Fitting a nanobody to a Calx-beta domain

The surface this nanobody covers is a stretch of beta strands and adjoining loops on a Calx-beta domain-containing protein from Flavobacteriaceae, where nonpolar side chains lie among charged ones. Every structure and binding change described here is a computational prediction, not an observation.

Target sequence: MRKTYRYRDLDFPVDDATEVKLTVEFLSDGGIAETLIYRSIGNNPKISDSGTELIGTGAELRGKITICITEATNSNLNEDEIRVRYLLNDTLMVEHHNLKSEEINPTIILFLKFPMP

Starting nanobody: QVQLVEYGGGSVQAGGYLRLSCVASGSNFSNYIMGWYRQAPGKERELVASILDDGETIYADSVKGRFTISRDNAKNTVYLQMNSLKPEDTAVYYCAAYVPFSPRRIYWGQGTQVTVSS

Here is the predicted structure of the unmutated complex.
Amino acid sequence: MRKTYRYRDLDFPVDDATEVKLTVEFLSDGGIAETLIYRSIGNNPKISDSGTELIGTGAELRGKITICITEATNSNLNEDEIRVRYLLNDTLMVEHHNLKSEEINPTIILFLKFPMP
Amino acid sequence: QVQLVEYGGGSVQAGGYLRLSCVASGSNFSNYIMGWYRQAPGKERELVASILDDGETIYADSVKGRFTISRDNAKNTVYLQMNSLKPEDTAVYYCAAYVPFSPRRIYWGQGTQVTVSS
């Protein structure tokens, strides 16, 4: 039975003109992660394992829905956890950790908001 | 695998209301994250409302207070109640499902037209 880990109330204050980049750091060497940016406008870009994606400017993101969804696995028998870090413009927003004994195939959901500073 | 069919579109005068529904095929509907997108002519598709598997709802500011998303897991159905409609709400409305660990992850309906006249 798959478990979903939810991180709410993630506010990233940002000016209208400032670009926002999401960085995902997948720290489990024996696994695979696929992060999808389920957002209001355009396509829904993906990040495989670790990477950085420009998700928009403050003006483009403000008042709209931005949800980041990671589906991860870790089949490495020498590792007992899944660890993922999420940064917006080098600011750490979430440091996720779960034991594989709790869930080997977690879904991780971030609810991102972009208020005015 | 997952098929979505929208119902309830139509024409209405400004200040009116419409209720959209979307019926999903699939045995795991309660695990889906459901959403309503809309696309006006010449514009990109935008997500206006989403309802999570735990029932939490999220709205774009442009519709907050006027639109309500809900789900009935027994009927594999998601709804969008649209009140206080404005001409700028005129669009094709698409039901979307995020299906965890599926090949496409996001599945789309064919869309239903909503037209709001002044």

Numbering runs sequentially along each chain, not by an antibody scheme. Each round makes substitutions in the incumbent, the best design so far, and is judged against it.

Good or bad for binding: V99F+R105F, both in CDR3? Prediction: very bad. The binder's R105 forms a salt bridge with target E71 and hydrogen bonds to the backbone of target E34 and I69. Phenylalanine can do neither, and neither new ring finds a steady contact. Losing those polar links is a plausible cause, though V99F may contribute.

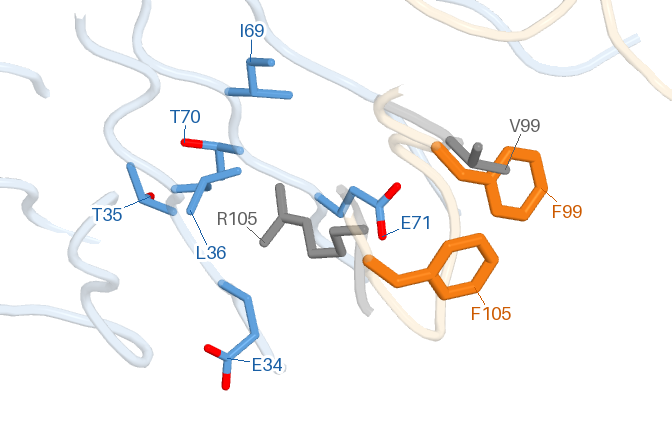
V99F+R105F near target E34, I69 and E71, with old side chains gray, new ones orange and target residues blue. Dashes in these pictures mark polar contacts in a single prediction; the text goes by what most predictions agree on, which may be fewer bonds.

Does the I33Y+L52G variant bind more tightly than the incumbent? Prediction: no, binding is far weaker. The binder's I33, in CDR1, only grazes the target, while its L52, in CDR2, rests against target F111. The variant has no reliable modelled placement, so the effects of adding a ring and removing a side chain cannot be separated.

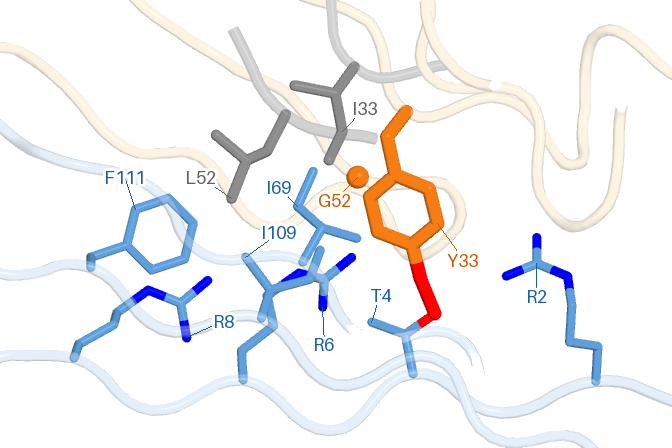
I33Y+L52G with target I69, I109 and F111.

Does M34K+L52D sacrifice binding strength? Prediction: yes, strength is sacrificed. The binder's D52 trades contact with target F111 for salt bridges to target R6 and R8, while its D54 loses the bridge to that same R8. In CDR1, K34 makes no steady contact. The new charge pairs may not repay the lost nonpolar contact, or the lysine may disturb the nanobody's core.

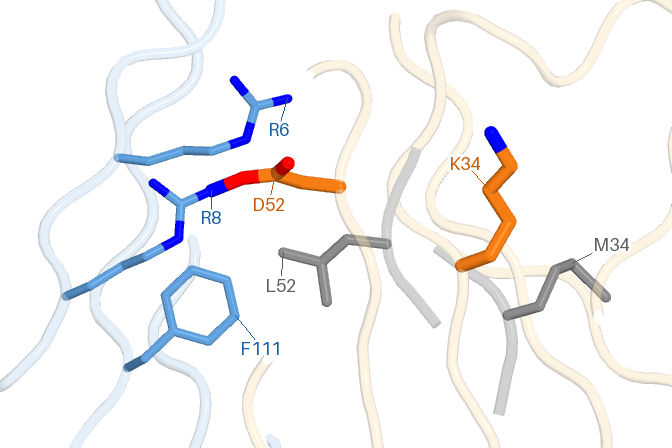
M34K+L52D with target R6, R8 and F111.

Is D54I+F101I likely to improve, impair or maintain binding? Prediction: it likely impairs binding severely. In the incumbent, D54 of CDR2 pairs with target R6 and R8, and F101 of CDR3 lies against target R2, E71 and N105. Isoleucine offers neither the charge nor the broad ring. The variant cannot be placed with confidence, and either loss could be responsible.

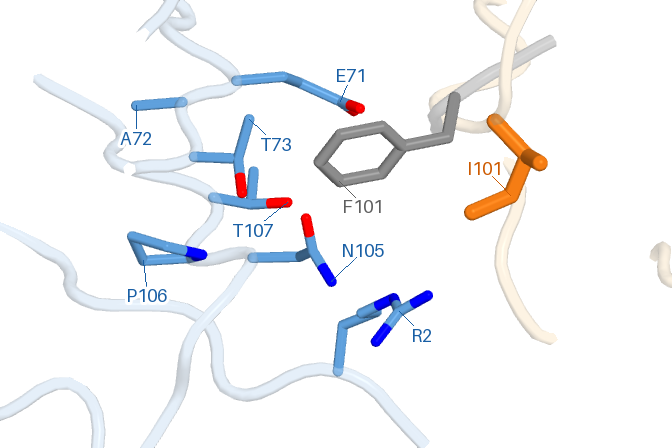
F101I with target R2, E71 and N105.

Is I33S+Y59K good or bad for binding? Prediction: very bad. The binder's I33 brushes target Y38, I69 and I109, and its Y59, in CDR2, brushes target I65. No dependable arrangement emerges for the variant, and such faint original contacts do not explain so large a drop.

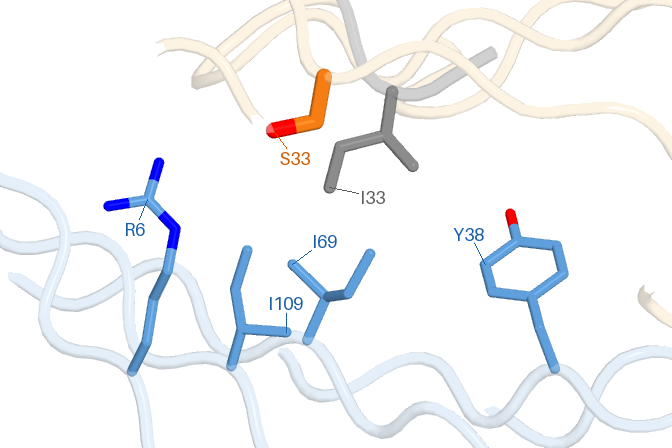
I33S with target Y38, I69 and I109.

Does Y98L+P103W, in CDR3, bind more tightly than the incumbent? Prediction: yes, it binds more tightly. The binder's L98 gives up tyrosine's hydrogen bond to target E71 and sits against target L36 and Y38. Its W103 reaches target E34, where proline had no steady contact. The binder's S50 gains a hydrogen bond to target Y38, while its R105 loses the salt bridge to target E71, so that bridge appears dispensable here. Better packing may account for the gain, and both substitutions carry forward.

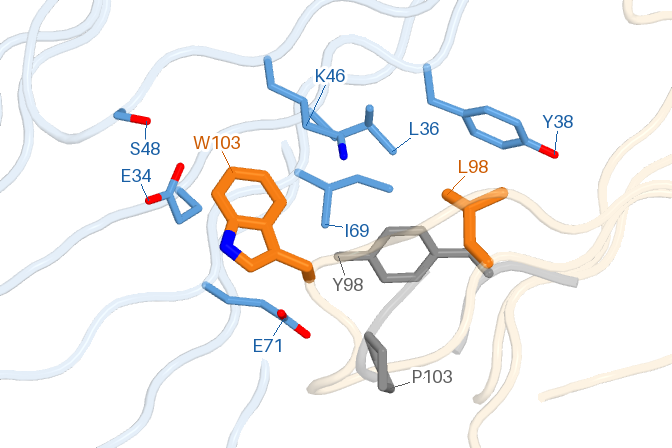
Y98L+P103W with target E34, L36, Y38 and E71.

Does E56T, in CDR2, sacrifice binding strength? Prediction: no, strength is about preserved. Threonine replaces the salt bridge to target R8 with a hydrogen bond and still touches target F111. A neutral polar group seems sufficient, but without a gain the incumbent keeps E56.

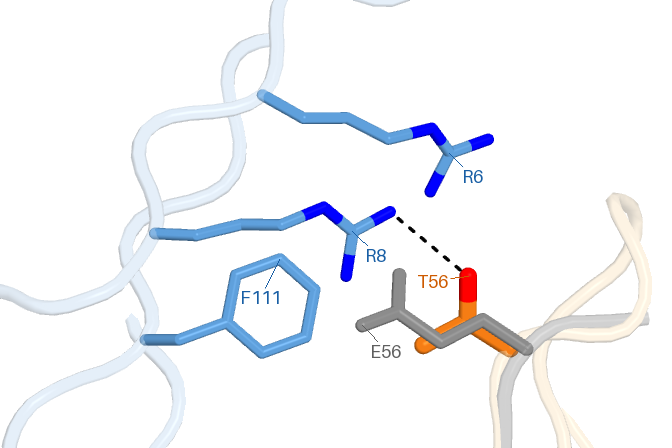
E56T with target R8 and F111.

Would I58E, in CDR2, improve, impair or maintain binding? Prediction: it likely maintains binding. Glutamate keeps contact with target I65 and F111, loses target I67 and forms a salt bridge with target K113. The binder's S50 also loses its hydrogen bond to target Y38. Gains and losses may cancel, and the incumbent stands.

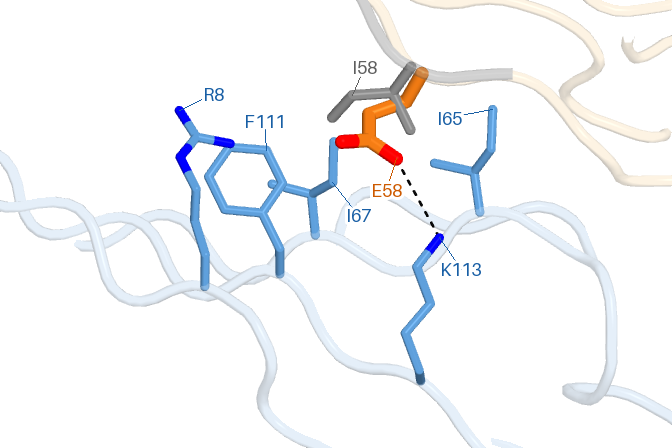
I58E with target I65, I67, F111 and K113.

Good or bad for binding: I58P? Prediction: good. Of the target's I65, I67 and F111, proline retains only I65, yet the binder's L52 now reaches target I109. Proline restricts the backbone and might settle CDR2 into a better fit. This variant becomes the incumbent.

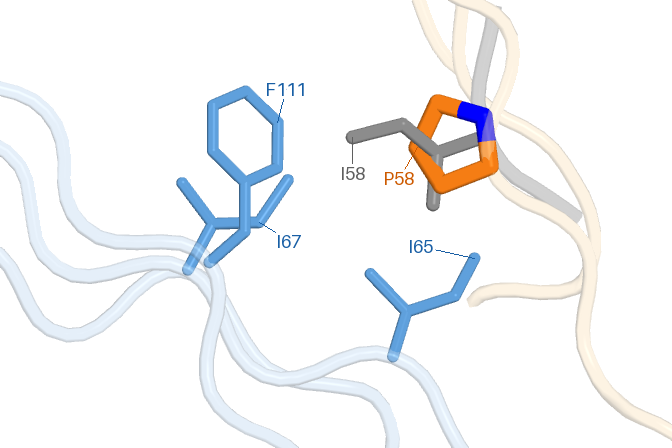
I58P with target I65, I67 and F111.

Does the L52F variant hold the target more tightly than the incumbent? Prediction: no, binding is essentially unchanged. Phenylalanine keeps leucine's contacts with target I109 and F111 and adds target Y38 and I67. The nonpolar patch apparently has room for the ring, but the extra contact brings no clear benefit. L52 stays.

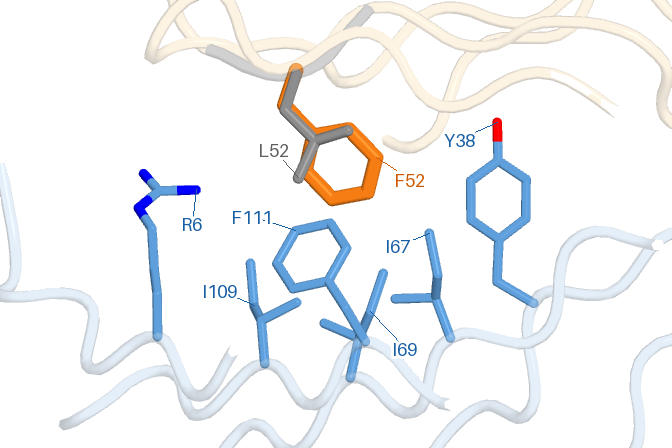
L52F with target Y38, I67, I109 and F111.

Does P58M give up binding strength? Prediction: yes, binding weakens. Methionine restores the contacts with target I67 and F111 that isoleucine had, and the binder's L52 loses target I109. Alongside the isoleucine and glutamate results, this suggests that position 58 matters more for shaping CDR2 than for its own reach.

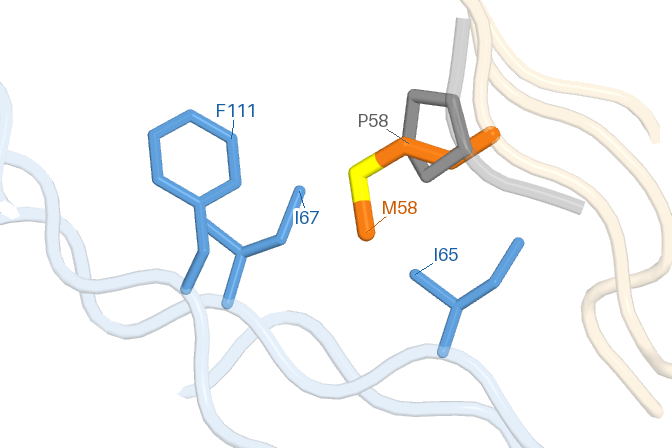
P58M with target I65, I67 and F111.

Should S50T+R104G improve, impair or maintain binding? Prediction: it likely improves binding. In CDR2, T50 keeps the hydrogen bond to target Y38 and, with an extra methyl group, also meets target I65. In CDR3, glycine removes a positive charge near target K46, and the binder's S102 gains a backbone hydrogen bond to target E71. Snugger packing, less repulsion or a freer loop could each help. Both substitutions join the incumbent.

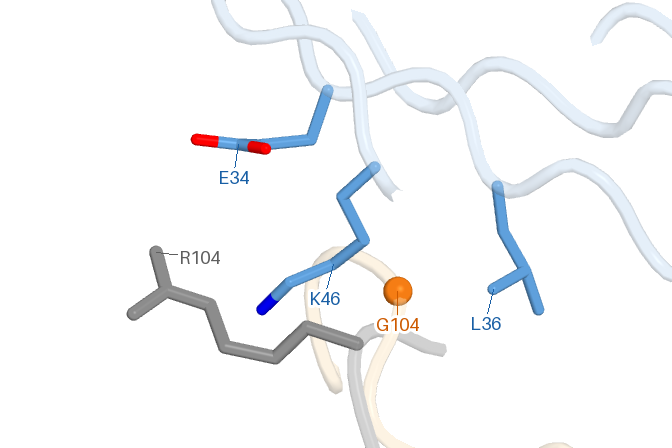
R104G with target E34, L36 and K46.

Is L52V good or bad for binding? Prediction: bad. Valine still touches target F111 but no longer reaches target I109. Since leucine and phenylalanine both span the pair and fare alike, valine is probably too short.

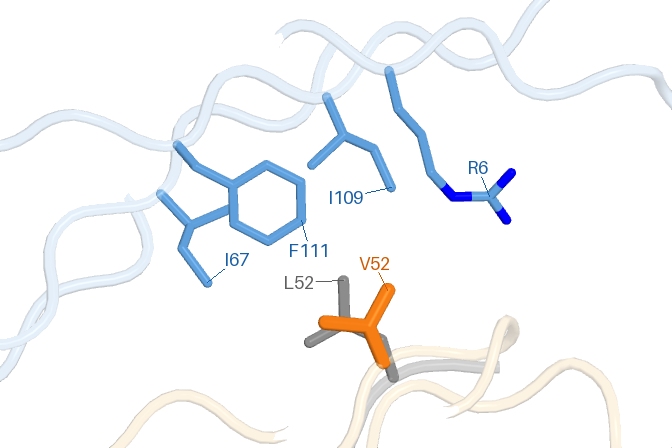
L52V with target I109 and F111.

Does L98D+W103Y bind more tightly than the incumbent? Prediction: no, it binds far more weakly. The binder's D98 hydrogen bonds to target Y38 but loses target L36, bringing a charge to a largely nonpolar spot. In the incumbent, W103 by now covers target I32, E34, E71, A72 and T73, and the smaller tyrosine misses the last two. The binder's I33 and Y37 also lose contact with target Y38. Both substitutions may share the cost.

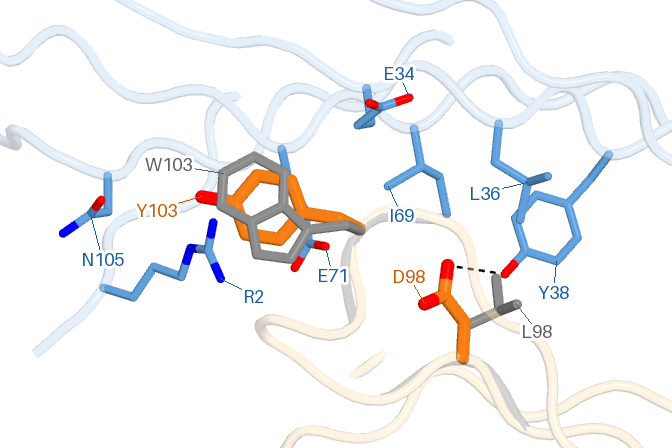
L98D+W103Y with target E34, L36, Y38 and E71.

Does I33S alone sacrifice binding strength? Prediction: yes, strength is lost. The incumbent's I33 leans on target Y38, whereas serine makes no steady contact. The binder's T50 and L52 also slip away from target I65 and I109, respectively, suggesting that isoleucine supports its neighbours.

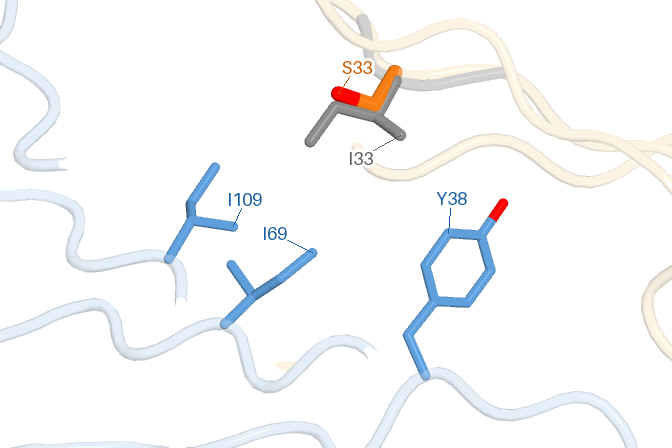
I33S with target Y38, I69 and I109.

Will L52Y+Y59N improve, impair or maintain binding? Prediction: it likely impairs binding greatly. The binder's Y52 meets target I67 and F111 but loses target I109, while its N59 only skims target I65, as the original tyrosine did. In the framework, L47 loses a hydrogen bond to target S40. Since phenylalanine is tolerated at 52, the added hydroxyl may suit this patch poorly, although Y59N could also be the cause.

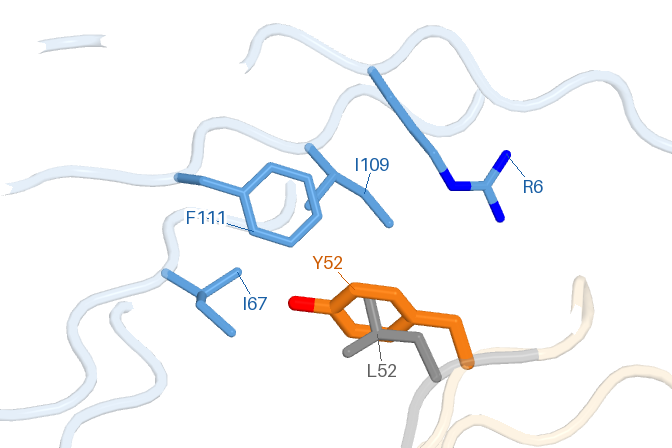
L52Y with target I67, I109 and F111.

Good or bad for binding: P100Y, in CDR3? Prediction: bad. Proline scarcely meets target E71, and tyrosine adds only glancing contact with target R2, T4 and T107. The contacts do not explain the decline, but proline may help hold the loop's shape.

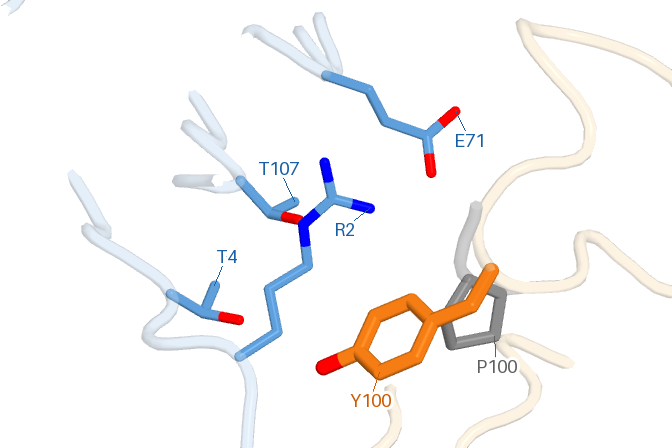
P100Y with target R2, T4, E71 and T107.

The best design overall carries S50T+I58P+Y98L+P103W+R104G. It is predicted to bind far better than the starting nanobody, with a confidently modelled interface.

Final nanobody: QVQLVEYGGGSVQAGGYLRLSCVASGSNFSNYIMGWYRQAPGKERELVATILDDGETPYADSVKGRFTISRDNAKNTVYLQMNSLKPEDTAVYYCAALVPFSWGRIYWGQGTQVTVSS

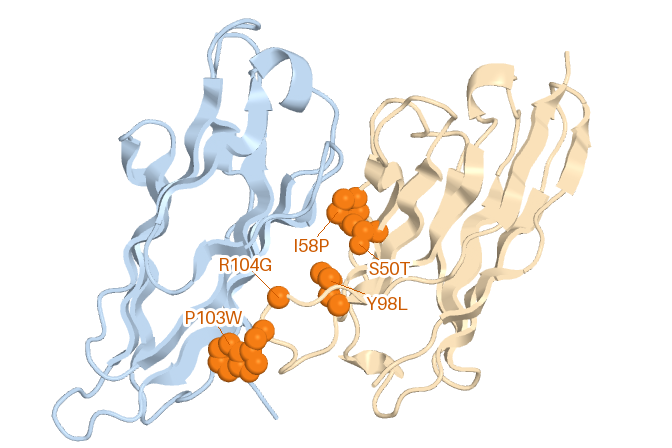
The final complex, with the target pale blue, the binder pale orange and side chains that differ from the start as orange spheres.

What does this target want from a binder? The predictions favor nonpolar cover for its L36, Y38, I65, I109 and F111. On the binder, that means isoleucine at 33, leucine or phenylalanine at 52, and proline at 58. Threonine at 50 and leucine at 98 also fit, as do tryptophan at 103, covering the strands around target E71, and glycine at 104, though these four are only tested in pairs.

Around that patch, the favored design keeps the binder's acidic D53 and D54 against target R6, with D54 also reaching target R8, and position 56 accepts glutamate or threonine. The binder's F101, S102 and W103 make backbone hydrogen bonds to target E71, while its framework residues Y37, E44, L47 and D61 hold the target's Y38 to N44 stretch and G63.

The predictions disfavor shrinking binder position 33 or 52 and replacing the prolines at 58 and 100. Paired substitutions also suggest caution with a charge at 52 or 98, and with changing Y59. Extra contacts or a new salt bridge do not by themselves assure tighter predicted binding.